The target was a cell wall hydrolase from a Bacillota bacterium, possibly a single domain of it: MSDFVDKEIEFLARTIYGEARGENLETQLYVAWVIRNRVQAKGRFGATYEEVVTKPFQFSSWNQDDPNFERVLQPTGAAWRTALGIAQAVYYAPEKFNPIPGIYHFYDRTLDAARPSWAEGAEIVRFEFIPKMRFVRGVK

The starting binder was a 63-residue minibinder: LADFAELLKQVRGQARLREILAQIGQWVVDHLPADSPQTRRDLRDIQAVLDYGRRNPAEFEDR

In silico complex, binder last:
Amino acid sequence: MSDFVDKEIEFLARTIYGEARGENLETQLYVAWVIRNRVQAKGRFGATYEEVVTKPFQFSSWNQDDPNFERVLQPTGAAWRTALGIAQAVYYAPEKFNPIPGIYHFYDRTLDAARPSWAEGAEIVRFEFIPKMRFVRGVK
Amino acid sequence: LADFAELLKQVRGQARLREILAQIGQWVVDHLPADSPQTRRDLRDIQAVLDYGRRNPAEFEDR
Repeated sequence: MSDFVDKEIEFLARTIYGEARGENLETQLYVAWVIRNRVQAKGRFGATYEEVVTKPFQFSSWNQDDPNFERVLQPTGAAWRTALGIAQAVYYAPEKFNPIPGIYHFYDRTLDAARPSWAEGAEIVRFEFIPKMRFVRGVK
Repeated sequence: LADFAELLKQVRGQARLREILAQIGQWVVDHLPADSPQTRRDLRDIQAVLDYGRRNPAEFEDR
């Protein structure tokens, strides 16, 4: 029980750390919920946190050529403990606390002018308390 | 769960976010099986943090 669950929480936490460390807590929380949404999407993205986050080209921090890859493998410090705390909360949370059900994708606002091709035709969802990110609903 | 309890202790200046996390924490304490000594300890720690926050609400208010 605990070994599998501990590893799943670690994969979630490492991904939060790699994608959103240094961002405000709500950003990190919402990234965690996107990842959980993928796990619960009936195999569309993978069946476990490990499968979802390590799938090639899904989360850049897991790409070997990304500057954050070594940090995901050996995370440290207060940012790591924060990511772990968020991962623990989201892993065990009931679905009723999900603020973004059905959202599986996001991108940084630096891409507003050059919107990713996978976001074409999809609904862009923005939150005032997460000004740096765009969440995307309806991606095929 | 120990990192979740610590996060609950340390979050400040975001009362809405802390309340969401606290609600999750209370649900976890109420519903998660305590099937190991570590889990029991972690759930007690979360409950203690939640109780402290209820006794000291001004400490966690927005700035």

The site on the target was largely helical and nonpolar, comprising Leu25, Glu26 and Leu29, a stretch from Thr82 to Phe97, and Phe129 in a loop. The binder's first helix lay along target residues 84 to 89, while its second ran from the target's Leu25 and Glu26 to Pro94 and Phe97. All structures and binding effects described here were predicted by computation, and none was measured. Each step modified the best design so far, called the reference.

The first step, Leu1Ala, shortened the binder's N-terminal residue, which had rested on the target's Tyr92. Bearing this replacement, the binder was predicted to bind more strongly, and it became the reference. Ala1 left Tyr92 and only grazed the target's Gln88, so a small residue may have let the terminus settle more easily.

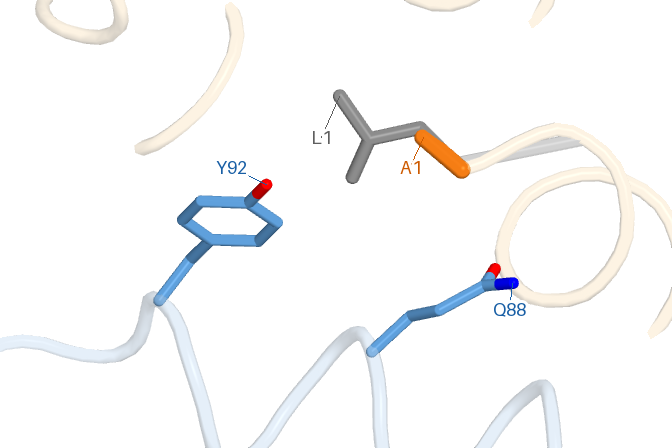
Leu1Ala beside the target's Gln88 and Tyr92, with the old side chain gray, the new one orange and target residues blue, as in all close-ups. Each close-up shows one of several predicted models, with close polar atoms joined by dashes; the text follows the consensus of the predictions, so the two can differ.

Leu7Thr + Arg16Glu + Leu32Gln altered a leucine lying on the target's Leu25, Gly85 and Ile86, an arginine salt-bridged to its Glu26, and a leucine against its Tyr92. The combination greatly destabilized the modelled complex and was discarded. No reliable binding mode emerged. Polar groups on nonpolar surfaces and an acid near Glu26 were all plausible causes.

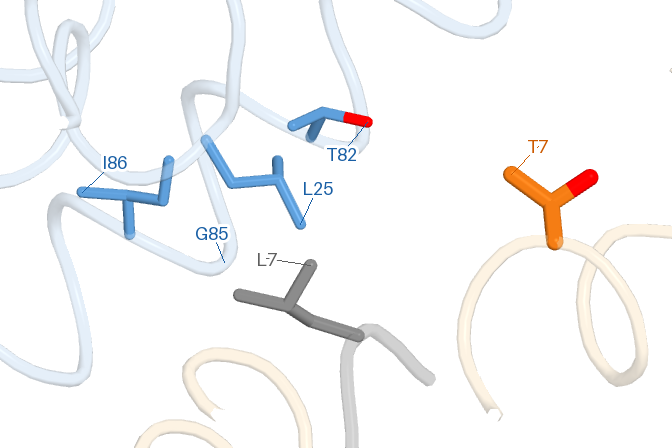
Leu7Thr with the target's Leu25, Thr82, Gly85 and Ile86, the variant superimposed on the earlier design's pose.

In Glu19Arg + Gln23Arg, the glutamate had made no lasting contact, while the glutamine had leaned on the target's Phe97. Set against the reference, the variant's predicted binding was superior, and both replacements were kept. Arg19 remained out of contact and Arg23 stayed on Phe97. Arginine can stack favorably on an aromatic ring, although the added positive charge at either position might also have mattered.

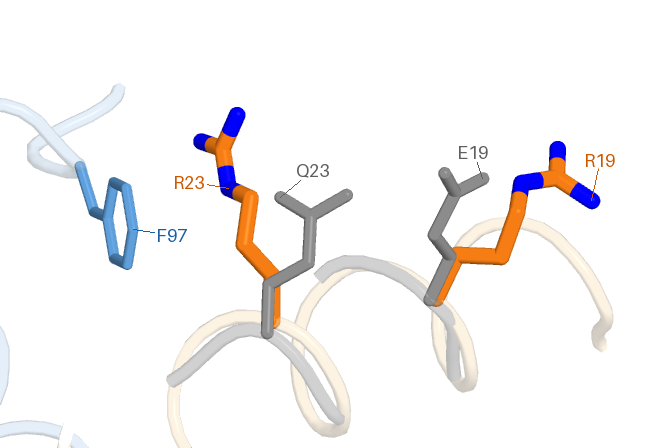
Gln23Arg and Glu19Arg, with the target's Phe97.

Next came Asp3Phe + Leu17Ile + Arg44Glu. Asp3 had touched the target's Leu84 and hydrogen-bonded to Gln88, Leu17 had covered its Leu25 and Glu26, and Arg44 had no stable partner. Following these replacements, the binder was expected to bind more strongly, and all were carried forward. Phe3 spread over the target's Arg81, Leu84 and Gln88, retaining only the backbone hydrogen bond, while Ile17 kept the leucine's partners and Glu44 found none. The binder also gained a salt bridge from Glu6 to Arg81, and packing of Phe4 on Gln88 and Val11 on Leu25. Broader nonpolar coverage probably helped, but no replacement was isolated.

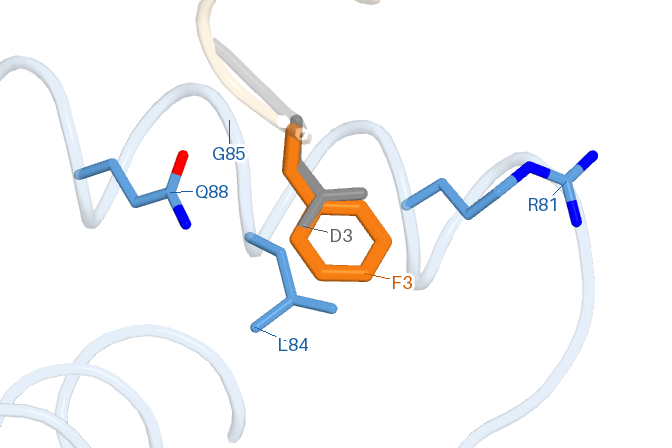
Asp3Phe with the target's Arg81, Leu84, Gly85 and Gln88.

Arg16Asp reversed the charge of a binder residue that now lay against the target's Phe129. Bearing it, the binder was computed to bind far less strongly, and the reference stood. The complex had no dependable arrangement, perhaps because aspartate was too short to reach Phe129 and was repelled by the target's Glu26.

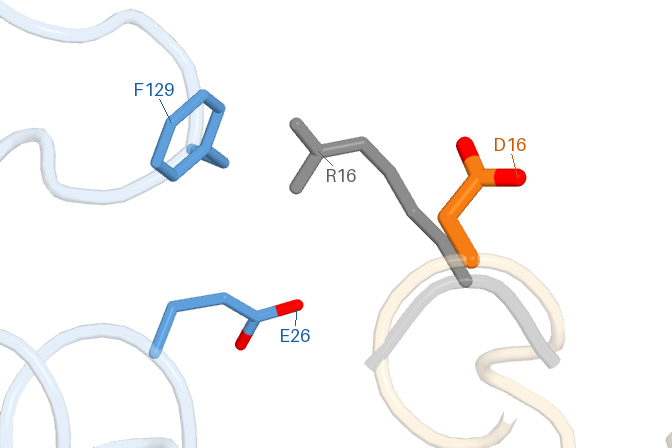
Arg16Asp with the target's Glu26 and Phe129, the variant superimposed on the earlier design's pose.

Ala1Leu restored the original terminal residue in place of the alanine grazing the target's Gln88. It destabilized the predicted complex and was dropped. Leu1 regained the target's Tyr92 and formed a backbone hydrogen bond to Gln88, but the binder's Phe4 no longer packed on Gln88. As in the first step, the smaller residue did better, possibly because it allowed the first helix to sit more comfortably.

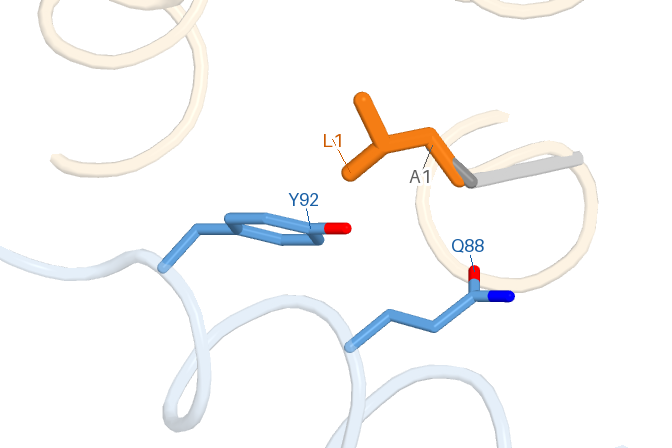
Ala1Leu with the target's Gln88 and Tyr92.

Leu7Tyr + Gln14Leu changed the leucine on the target's Gly85 and Ile86 and a loop glutamine that brushed Leu25 and Glu26. Against the reference, modelled binding was far inferior, and neither was kept. The binder's placement became uncertain. Tyrosine may have been too bulky and polar for the close fit over Gly85, though Leu14 could have contributed.

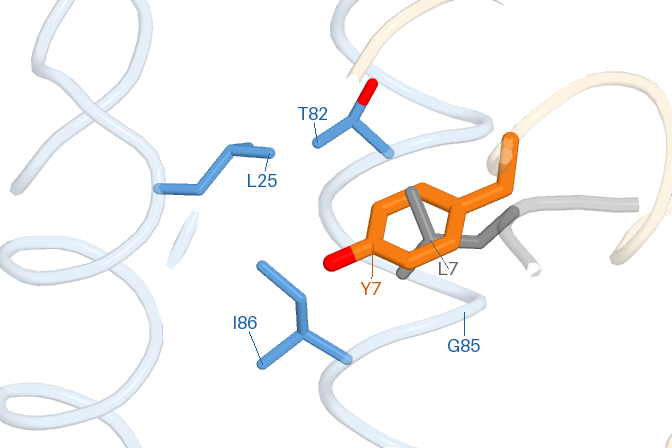
Leu7Tyr with the target's Leu25, Thr82, Gly85 and Ile86.

Phe4Val removed a ring that had packed on the target's Gln88 and Ala89. Following this replacement, the binder was predicted to bind more strongly, and it became the reference. Val4 preserved that packing and the backbone hydrogen bond to Gln88. The binder's Ala1 gained a backbone hydrogen bond to Gln88 and Leu7 reached the target's Thr82, while Phe3 and Glu6 left Arg81 and Val28 left Tyr92. Valine seemingly filled the space well enough while letting the helix reseat.

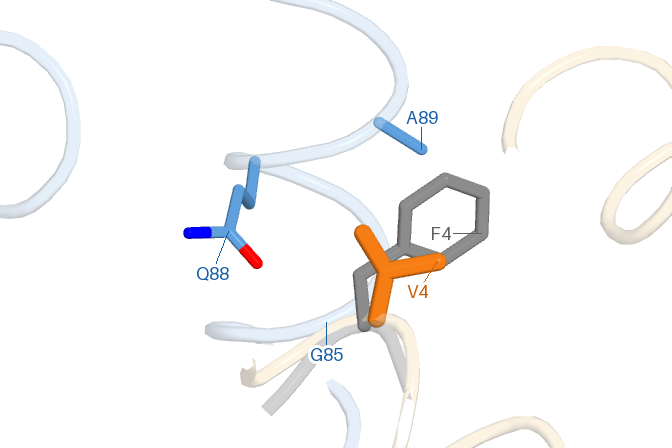
Phe4Val with the target's Gly85, Gln88 and Ala89.

Val4Ala trimmed the same side chain over the target's Gln88 and Ala89 further. Bearing alanine, the binder was expected to bind much less strongly, so valine stayed. Ala4 held no persistent contact, although the binder's Val28 returned to Tyr92. A methyl group was apparently too small to anchor this position.

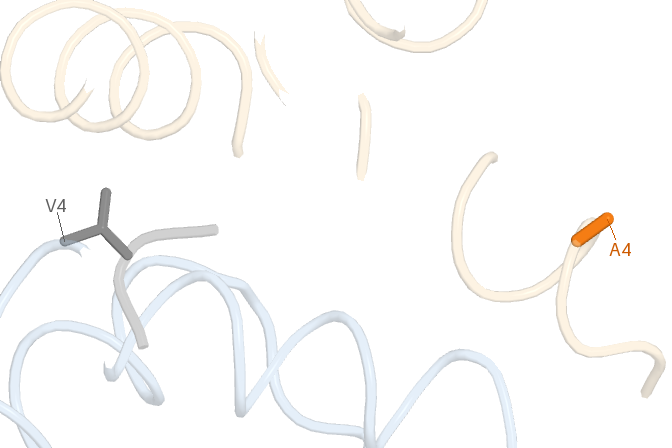
Val4Ala, the old binder superimposed on the new pose, with no target residue near enough to be drawn.

Ala2His + Arg23Met replaced an alanine that skimmed the target's Gln88 and the arginine on its Phe97. The pair severely destabilized the computed complex and was rejected. His2 and Met23 kept the same partners, so the contacts did not explain the loss.

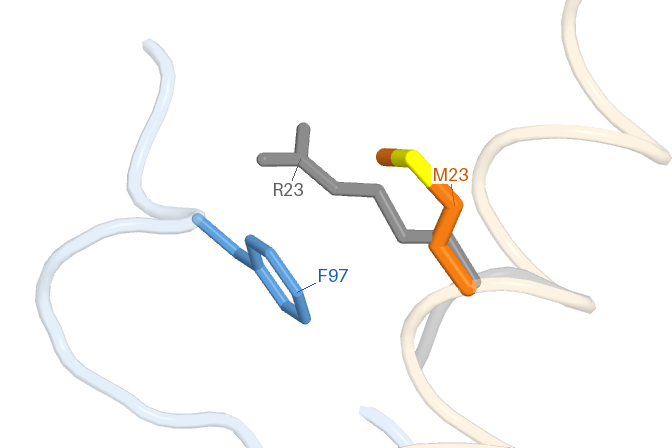
Arg23Met with the target's Phe97.

Arg23Lys + Leu32Ala exchanged the binder residues resting on the target's Phe97 and Tyr92, respectively. Predicted binding was inferior to that of the reference, which was retained. Lys23 still met Phe97, whereas Ala32 lost Tyr92. Either the missing nonpolar contact or the loss of arginine's flat guanidinium group could have been responsible.

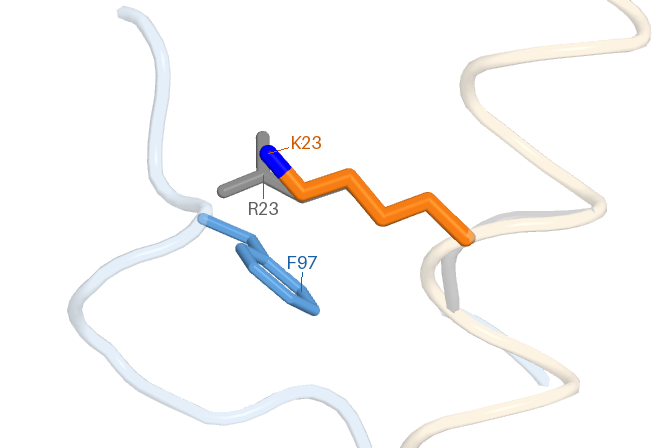
Arg23Lys with the target's Phe97.

In Ile17Arg + Trp27Tyr + Leu32Val, the old residues had covered the target's Leu25 and Glu26, Pro94 and Phe97, and Tyr92, respectively. Following these replacements, the binder was modelled as binding far more weakly, and none was adopted. No trustworthy pose was found. A charge beside Leu25 and smaller side chains elsewhere may together have eroded the nonpolar interface.

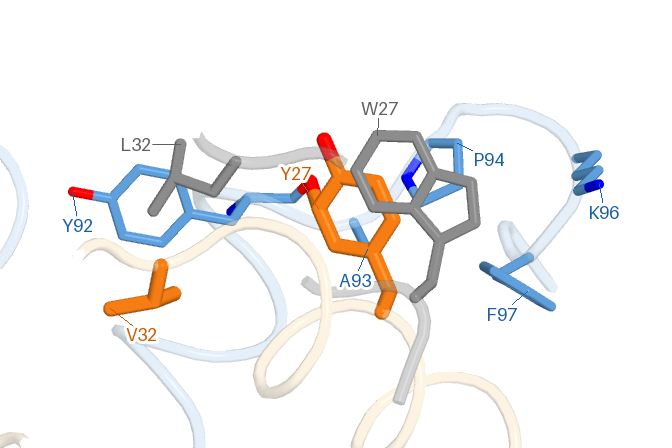
Trp27Tyr and Leu32Val with the target's Tyr92, Ala93, Pro94, Lys96 and Phe97.

Ile17Leu + Arg23Gln + Leu32Val reverted the binder residues on the target's Leu25, Glu26 and Phe97 and shortened the one on Tyr92. Bearing them, the binder was predicted to bind much less strongly and was set aside. Leu17 kept only Leu25, Gln23 and Val32 kept their partners, and the binder's Trp27 lost Phe97. New contacts from the binder's Arg16 to Glu26 and Val28 to Tyr92 did not compensate. Poorer coverage of Phe97 was one possible reason.

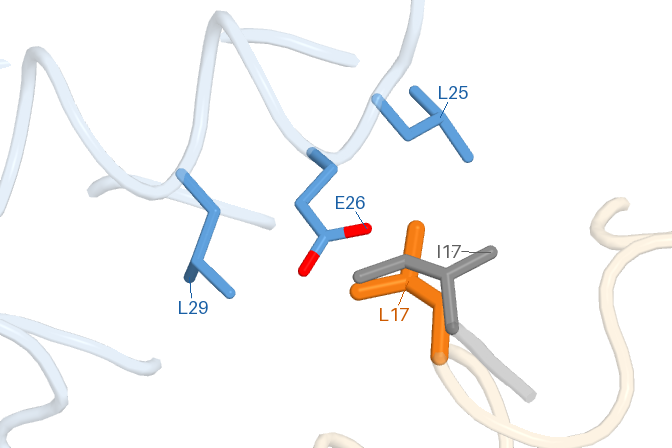
Ile17Leu with the target's Leu25, Glu26 and Leu29.

Val4Phe + Ile17Val + Leu32Ile altered the residues on the target's Gln88 and Ala89, Leu25 and Glu26, and Tyr92. The combination destabilized the modelled complex and was not kept. Phe4 and Val17 retained those contacts, but Ile32 scarcely reached Tyr92. The binder's Leu7 left Thr82, while its Phe3, Gln14 and Leu21 picked up Arg81, Leu25 and Ile86, respectively. This partly undid the rearrangement seen with Phe4Val, suggesting that the ring shared the blame.

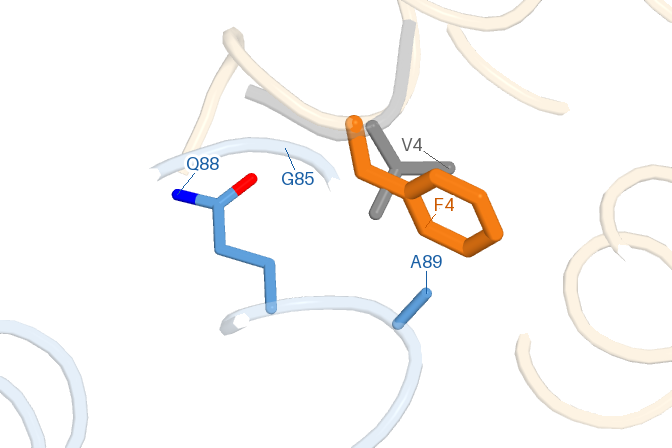
Val4Phe with the target's Gly85, Gln88 and Ala89.

Leu21Ile + Ile24Met changed a leucine at the edge of the target's Leu29 and an isoleucine nestled against Ala89, Ala93 and Phe97. Computed binding proved inferior, and the reference stood. Ile21 fell out of contact, and Met24 traded Ala93 for the target's Leu29 and Val90. The binder's Gln14 also met Leu25, and Arg16 bridged to Glu26. Despite these additions, flexible methionine may have fitted less well than compact isoleucine.

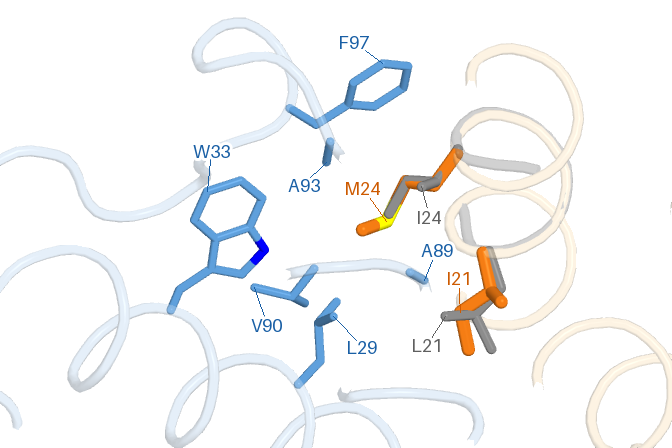
Ile24Met and Leu21Ile with the target's Leu29, Trp33, Ala89, Val90, Ala93 and Phe97.

Arg16Val removed an arginine that by then only brushed the target's Phe129. Following this replacement, the binder was expected to bind far more weakly, and it was discarded. No well-defined complex remained, a result that so slight a contact did not explain. Because neutral valine fared badly, as the acidic variants had, arginine's positive charge, reach or helix propensity probably mattered beyond any repulsion.

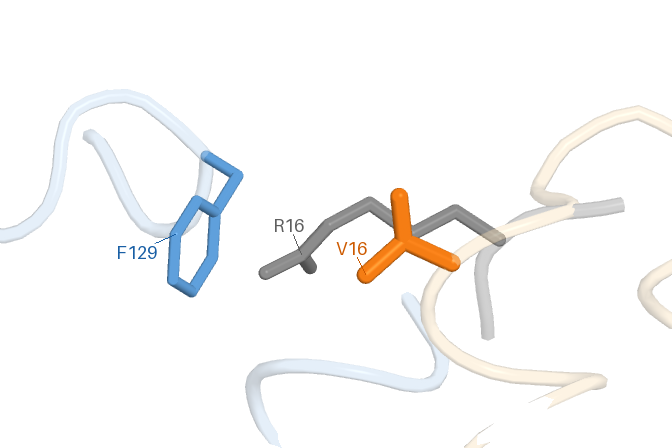
Arg16Val with the target's Phe129.

The best design overall, predicted to bind far better than the start and with a confidently modelled interface, carried Leu1Ala + Asp3Phe + Phe4Val + Leu17Ile + Glu19Arg + Gln23Arg + Arg44Glu: AAFVAELLKQVRGQARIRRILARIGQWVVDHLPADSPQTRRDLEDIQAVLDYGRRNPAEFEDR

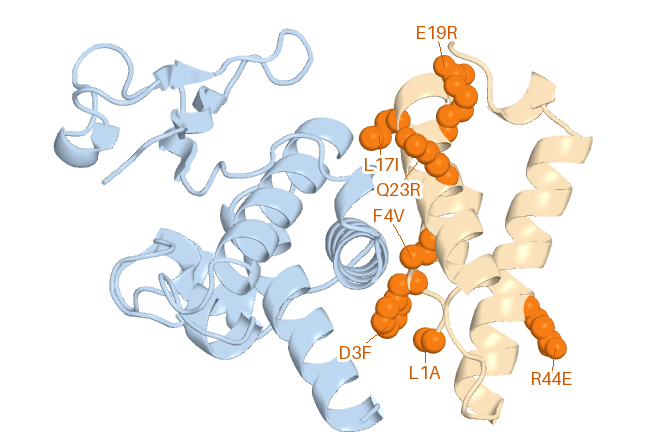
The final complex, with the target pale blue, the binder pale orange and side chains that differ from the start as orange spheres.

For this target, the predictions favored closely fitted nonpolar side chains and backbone hydrogen bonds from binder positions 1, 3 and 4 to the target's Gln88. Single replacements supported alanine over leucine at binder position 1, valine over both phenylalanine and alanine at 4, and arginine at 16, where aspartate and valine were both strongly disfavored. Less certainly, since they changed only in combination, the predictions favored Phe3 on the target's Leu84, Leu7 over Gly85 and Ile86, Ile17 on Leu25, Ile24 against Ala89 and Ala93, Arg23 and Trp27 on Phe97, and Leu32 on Tyr92. The binder's Val11, never varied, also packed on Leu25. The changes to avoid appeared to be polar or bulky residues at binder position 7, the loss of arginine at 16 or 23, and shorter or beta-branched residues at 32.